A phenylalanine on a loop, flanked by glutamates and close to a methionine, is the most distinctive residue of this site on a GP-PDE domain-containing protein from Morganellaceae. The designs that address it are minibinders of 86 residues. Every structure and outcome described here is a prediction, with no experimental measurement behind it.

Target sequence: MAIILHANNSTTIITPEFGNEFMLAELQEYVGGYIQTIDFNEPVIIDGTEYSTIVIDEDGKHKKYPINTTATQYAKNELFDDDFLVGDVIFLKDGEIS

Starting binder: QRRRRRWGSAYQRLGRLILEFLRELFRRMAAASRGDEEFRREFRRLLRERLEELVAENNMEVDGRTLDEFVDELSEFFERALEAAQ

Structure prediction before any mutation:
């Protein structure tokens, strides 16, 4: 199972429709656009669960989505300095995307 | 440093266009509970034909290498999904 951290600090649990891996198009439906991924060098831990990747709308900053302060804080050691995440942020466990 | 991966727009568009076809195909294969090699060969043929139709119908400029890679990735994804469902 993966989670979506919404910019309003709510969370949604999601599961792949087929098998143990999400299709890109499933993830596009959740974020509302074309996606990009960021693979973590070190696992990010949320409530005791390790996540290896995030998925975001590749145009989220241009679309002026709200800053996702909570997701940015969790991922801060894996982002470039001064970078930040916007909109819905999907956290994937290892193996949930190819 | 983290690794950022961006997916080509043609790739992401094709993924969206093929999604309902893949859902239907997976439902049929899962209901049949098949690991049959003959069915797997037909699945790959149907997938490639549908992708070629979508490229033509949407006037997409997709080079052959990109299309081949997408067909291969979707086929491998489906094999893993079917194995996980068993």
């Amino acid at each position: 199972m993966a989670i979506i951290l919404h910019a309003n600090n709510s969370t949604t649990i999601i599961t792949p429709e087929f098998g143990n891996e999400f299709m890109l198009a499933e993830l596009q439906e959740y974020v509302g656009g074309y996606i990009q991924t960021i693979d973590f060098n070190e696992p990010v831990i949320i409530d005791g669960t390790e996540y290896s990747t995030i998925v975001i709308d590749e145009d989220g900053k241009h679309k002026k989505y709200p800053i996702n302060t909570t997701a940015t804080q969790y991922a801060k050691n894996e982002l470039f300095d001064d970078d930040f995440l916007v909109g819905d942020v999907i956290f994937l466990k290892d193996g949930e995307i190819s | 440093q983290r690794r950022r991966r961006r997916w080509g727009s043609a790739y992401q568009r094709l993924g969206r266009l093929i999604l309902e076809f893949l859902r239907e195909l997976f439902r049929r294969m899962a209901a049949a509970s098949r690991g049959d090699e003959e069915f797997r060969r037909e699945f790959r043929r149907l997938l490639r034909e549908r992708l070629e139709e979508l490229v033509a119908e949407n006037n997409m400029e997709v080079d052959g290498r990109t299309l081949d890679e997408f067909v291969d990735e979707l086929s491998e994804f489906f094999e893993r999904a079917l194995e996980a469902a068993q």

The phenylalanine is the target's Phe18, and the methionine is Met23. Binder helices 1 and 3 cover this pair, while binder Arg23 and Arg80 form salt bridges with the surrounding glutamates. Further along the site, a short, arginine-rich binder strand pairs with the backbone of target Thr37 and Asp39. Each variant is made from the current lead and compared with it, beginning with the starting binder.

## Variant 1: R3D + A84I

The pair R3D + A84I ranks worse than the starting binder. On the binder strand, Asp3 keeps the backbone hydrogen bond to target Asp39 but places a negative charge beside it. In helix 3, Ile84 extends the alanine's contact with target Gly19 to Asn20. Repulsion between the aspartates is a plausible cause, although neither mutation is tested alone.

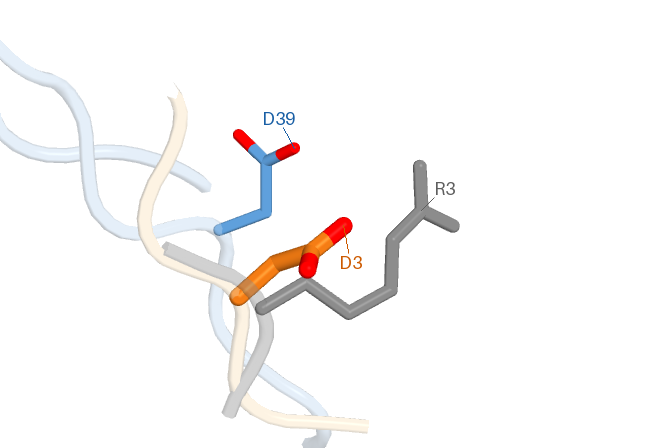
R3D beside target Asp39, with the old side chain in gray, the new one in orange and the target in blue. Only one of the repeated predictions is pictured each time, with dashes for its possible hydrogen bonds; some don't hold up in repeat predictions, and the text doesn't count them.

## Variant 2: S9W + R23T

Predicted affinity decreases sharply with S9W + R23T, both in helix 1. Trp9 rests against target Tyr34, which the serine only grazes. Thr23 still touches target Phe18, but it is short and neutral, and the arginine's salt bridges to target Glu17 and Glu29 disappear. That loss is the likelier explanation, though the bulky tryptophan may contribute.

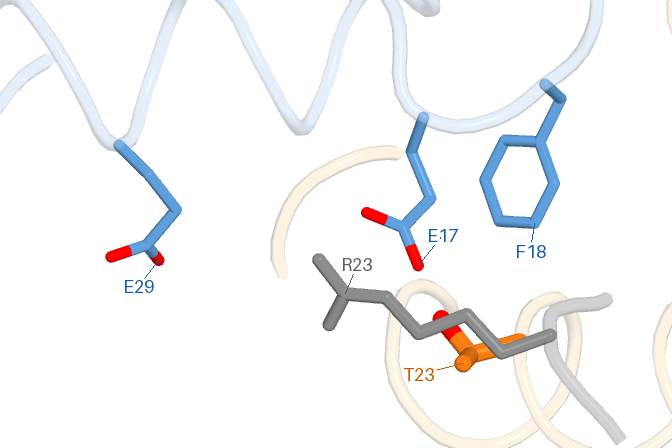
R23T with target Glu17, Phe18 and Glu29.

## Variant 3: Q1S

Q1S leaves the ranking essentially unchanged and is not kept. The binder's N-terminal glutamine lies against target Phe80, whereas serine finds no lasting partner. Binder Trp7 meanwhile picks up contacts with target Gln36 and Thr37. The terminal contact appears dispensable.

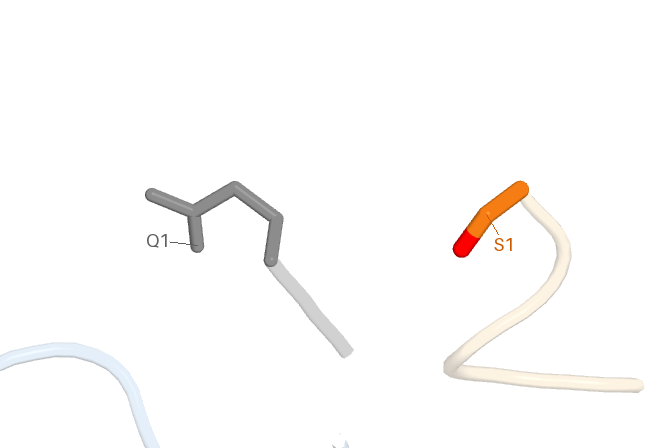
Q1S, with the old binder overlaid on the new pose and no target residue near enough to draw.

## Variant 4: A81K

A81K is computed to be strongly unfavorable. Binder Ala81, in helix 3, sits directly against target Phe18. Lysine retains that contact and adds a salt bridge to target Glu21, but binder Arg80 stops packing against the same glutamate. A long, charged side chain probably crowds a space suited to a methyl group, at a cost that the new ion pair cannot repay.

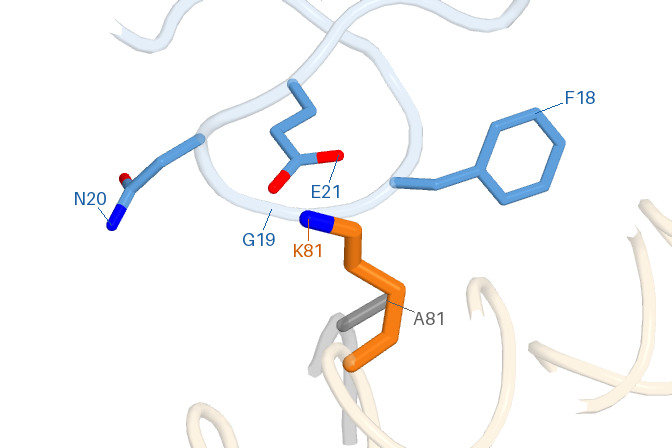
A81K with target Phe18, Gly19, Asn20 and Glu21.

## Variant 5: R13H + R23H

Together, R13H + R23H are predicted to diminish binding. Binder position 13 in helix 1 only brushes target Tyr34 with either side chain. His23 preserves the arginine's packing against target Glu17 and Phe18, but not the salt bridges to Glu17 and Glu29. Since histidine is mostly uncharged at neutral pH, the result suggests that packing cannot replace charge here, with the caveat that R13H is also present.

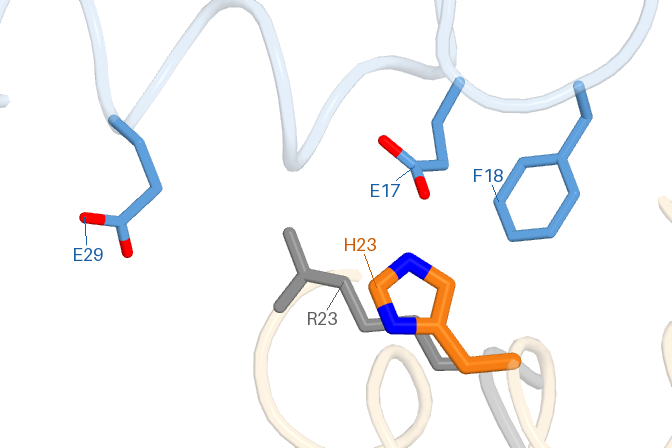
R23H among target Glu17, Phe18 and Glu29.

## Variant 6: F77A + A81E

The helix 3 variant F77A + A81E ranks far worse. Binder Phe77 spans target Phe18, Glu21, Phe22 and Met23, and alanine holds none of them. Glu81 stays against Phe18 and hydrogen bonds to the backbone of target Gly19, but brings an acid to an already acidic loop. Both the missing ring and the enlarged residue 81 could be costly, and their shares cannot be separated.

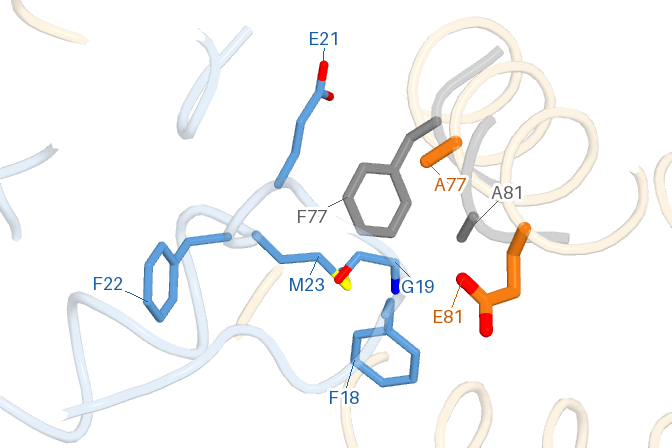
F77A + A81E with target Phe18, Gly19, Glu21, Phe22 and Met23.

## Variant 7: R6Q + L22Q

R6Q + L22Q is computed to be roughly neutral, so the starting binder remains the current lead. In the loop after the binder strand, Gln6 largely gives up the arginine's contact with target Gln36. In helix 1, Gln22 lies against target Met23 as leucine does, while binder Phe77 loses touch with target Phe18. Both mutated positions seem tolerant, at least in this combination.

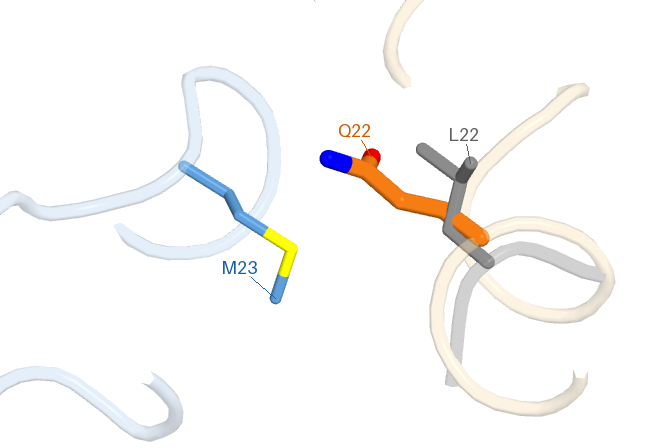
L22Q next to target Met23.

## Variant 8: R16Y

With R16Y, predicted affinity decreases. Binder Arg16 in helix 1 skims target Ala25, Gln28 and Tyr34. Tyrosine engages more closely, lying against target Gln28, Gly33 and Tyr34 and hydrogen bonding to the Gly33 backbone. Binder Leu19, however, loses contact with target Met23. The ring may shift the helix, or the acidic target may favor the lost charge; the local contacts alone do not explain the decline.

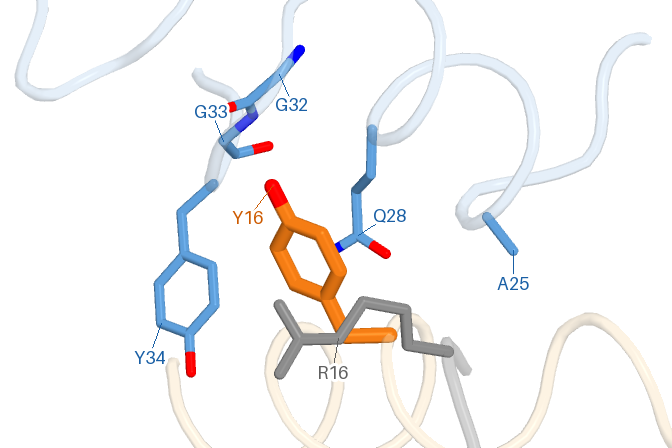
R16Y with target Ala25, Gln28, Gly32, Gly33 and Tyr34.

## Variant 9: S9R

S9R is predicted to boost binding, and this variant becomes the current lead. Where the helix 1 serine hardly reaches target Tyr34, arginine lies against the ring and forms salt bridges with target Glu58 and Asp59. Its length and charge probably let it recruit an acidic patch beyond serine's reach.

Other contacts adjust as well. Binder Gln12 trades hydrogen bonding to target Gln28 for packing, binder Arg16 settles against Gln28, and binder Leu19 meets target Phe18. Binder Trp7 lets go of target Ile35.

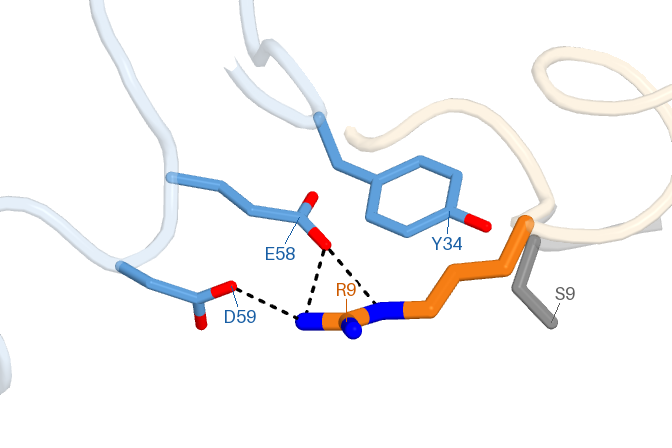
S9R with target Tyr34, Glu58 and Asp59.

## Variant 10: F26L

F26L ranks about level with the current lead, which now carries Arg9, and is not adopted. At this helix 1 position, leucine touches target Phe18 just as phenylalanine does. A nonpolar side chain seems sufficient, with no evident need for an aromatic ring.

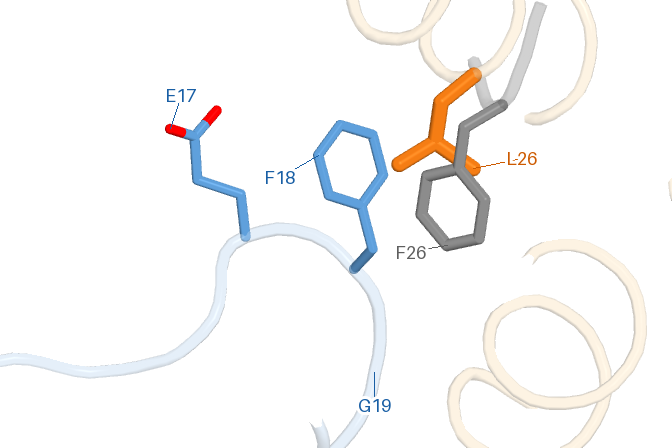
F26L near target Glu17, Phe18 and Gly19.

## Variant 11: F77W

Predicted affinity hardly moves with F77W, and the current lead stands. Tryptophan keeps the contacts with target Phe18, Glu21 and Met23, loses Phe22, and adds a hydrogen bond to the Glu21 backbone. Nearby, binder Leu74 reaches target Met23. This part of the site apparently accepts either large aromatic residue, with no net gain from the exchange.

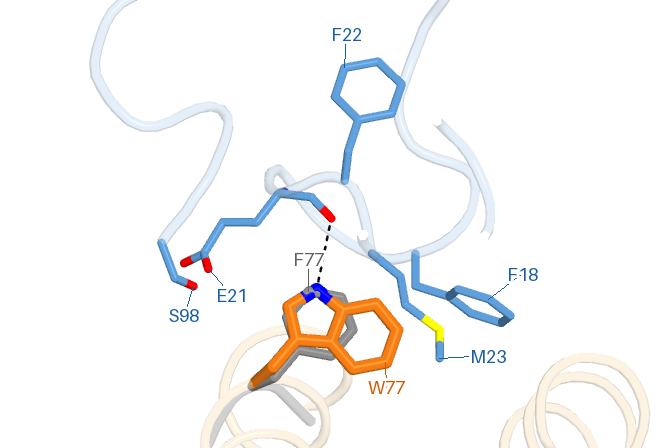
F77W with target Phe18, Glu21, Phe22, Met23 and Ser98.

## Variant 12: L19E + F78I

The combination L19E + F78I is computed to be unfavorable. In the current lead, Leu19 of helix 1 touches target Phe18, Ala25 and Glu29. Glutamate instead lies against target Met23 and Ala25, with its charge close to Glu17 and Glu29, and binder Arg23 loses its salt bridge to Glu29. In helix 3, Ile78 fails to keep the phenylalanine's contact with target Phe18. Charge repulsion and poorer coverage of Phe18 are both credible causes.

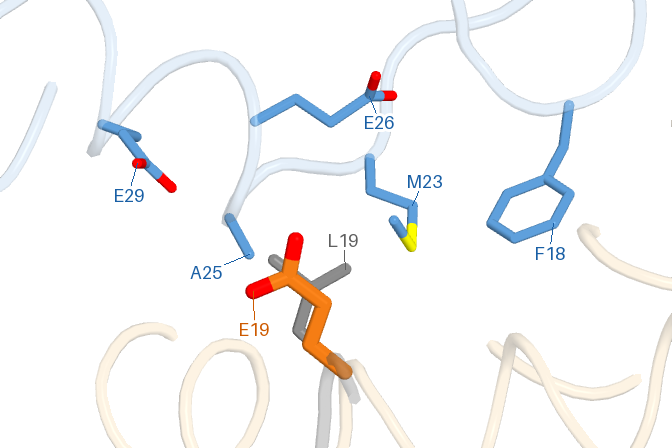
L19E with target Phe18, Met23, Ala25, Glu26 and Glu29.

## Variant 13: R9Y + A81Q

R9Y + A81Q ranks worse than the current lead. Binder Tyr9 remains against target Tyr34 but replaces the arginine's salt bridges with a hydrogen bond to target Glu58. Binder Gln81 spreads from target Phe18 along the loop, hydrogen bonding to the backbone of Asn20 and Glu21. As in the variants with lysine or glutamate at 81, binder Arg80 no longer packs against Glu21. Lost charge at 9, added bulk at 81, or both may outweigh the new hydrogen bonds.

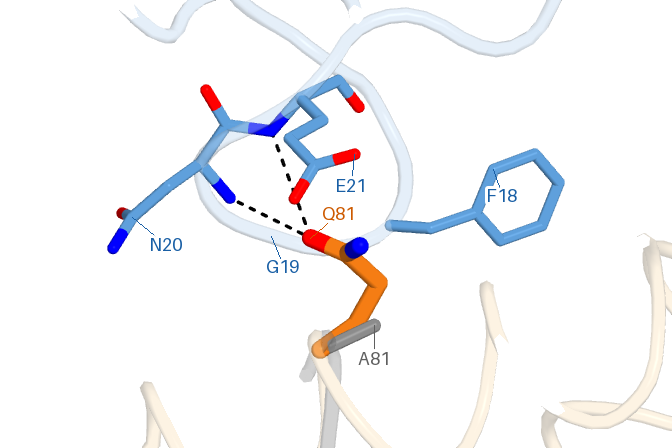
A81Q beside target Phe18, Gly19, Asn20 and Glu21.

## Variant 14: G8T + R16V

Predicted affinity increases with G8T + R16V, and both mutations join S9R in the current lead. Binder position 8, in the loop before helix 1, has no persistent target contact as glycine or threonine. Val16 only grazes target Ala25 and Gln28, where arginine makes firmer contact, and binder Leu74 gains a contact with target Met23.

These contacts do not readily explain the gain. Threonine might restrain the loop, or a compact residue 16 might let the helices settle, which would fit the earlier result with tyrosine. Neither mutation can be credited individually.

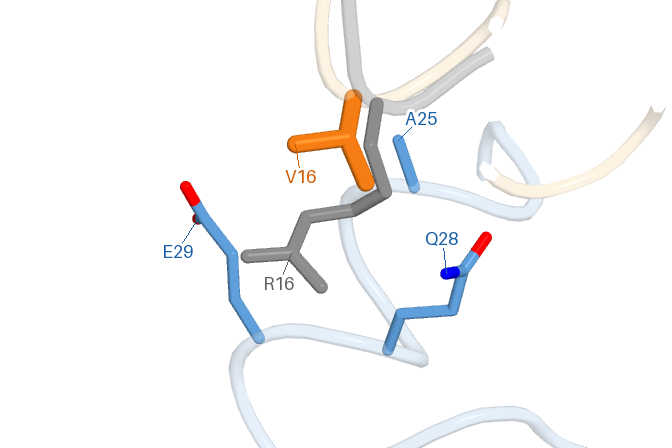
R16V with target Ala25, Gln28 and Glu29.

## Variant 15: D63P

D63P has no appreciable effect on predicted binding and is not carried forward. The position lies in a binder loop, where neither aspartate nor proline engages the target. The loop appears to tolerate the more rigid residue.

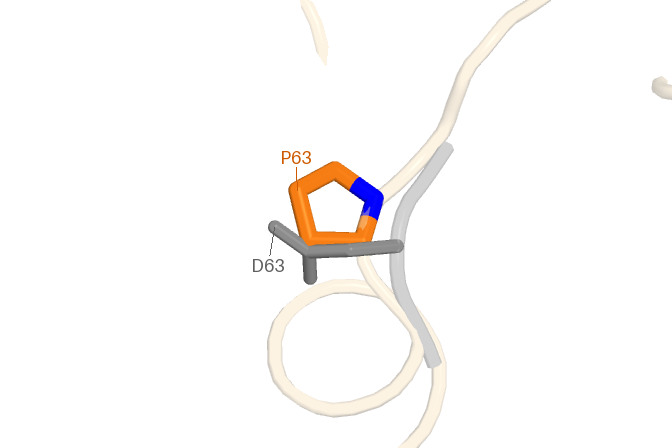
D63P, with no target residue close enough to be shown.

## Variant 16: R23E + A81V

The variant R23E + A81V is predicted to diminish binding. Reversing the charge at binder position 23 removes the salt bridges to target Glu17 and Glu29 and sets a carboxylate near Glu17. Binder Val81 keeps the alanine's contact with target Phe18, but binder Leu19 and Leu22 both lose theirs. The charge reversal is a likely cause, in line with the other replacements of Arg23, although the branched valine may add to the cost.

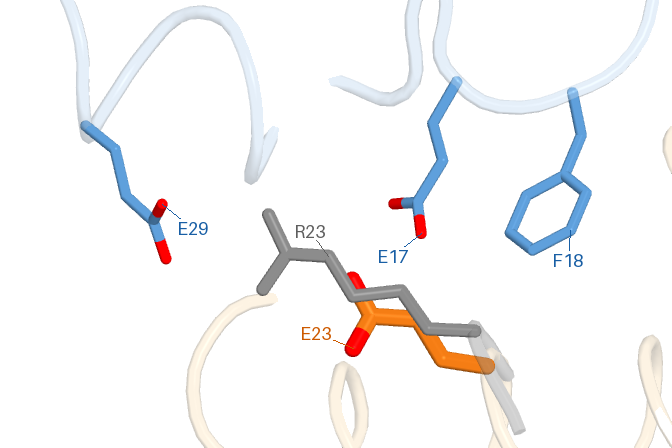
R23E with target Glu17, Phe18 and Glu29.

## Variant 17: A30V

A30V ranks about the same as the current lead and is not retained. Neither side chain at this helix 1 position makes sustained contact with the target, so the extra nonpolar bulk presumably has nothing to engage there.

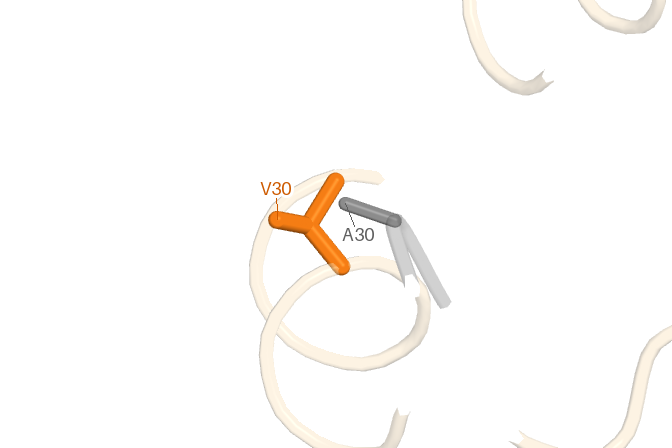
A30V, with no target residue within drawing range.

## The final design

The best design overall is variant 14, which carries G8T + S9R + R16V. It ranks better than the starting binder, and its interface is predicted with confidence.

Final binder: QRRRRRWTRAYQRLGVLILEFLRELFRRMAAASRGDEEFRREFRRLLRERLEELVAENNMEVDGRTLDEFVDELSEFFERALEAAQ

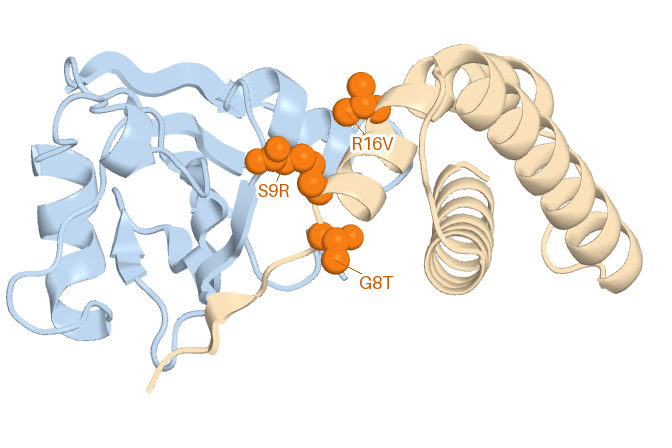
The whole final complex, with the target in pale blue, the binder in pale orange and the side chains that differ from the start as orange spheres.

## What the target asks of a binder

The predictions favor a close, nonpolar cover over target Phe18 and Met23, supplied by binder positions 19, 22, 26, 74, 77 and 81. Position 77 suits a large aromatic residue, either phenylalanine or tryptophan, and position 81 fares best as alanine. There is more latitude at 26, which accepts leucine, and apparently at 22, which accepts glutamine.

Around this patch, they favor long, positive side chains on the binder: Arg23 for target Glu17 and Glu29, Arg80 for target Glu21, and Arg9 against target Tyr34. The case for Arg23 is consistent but rests on paired mutations, and Arg80 is never varied. Arg9 helps on its own, although its salt bridges to target Glu58 and Asp59 do not appear in the final model. That model also retains the backbone pairing of binder Arg3 and Arg5 with target Asp39 and Thr37, and the packing of binder Trp7 and Tyr11 against target Leu24. Binder Thr8 and Val16 are favored as a pair.

The predictions argue against acidic residues at binder positions 3, 19 and 23, which face target carboxylates, against tyrosine at 16, and against long side chains at 81, even when these bring a new hydrogen bond or salt bridge.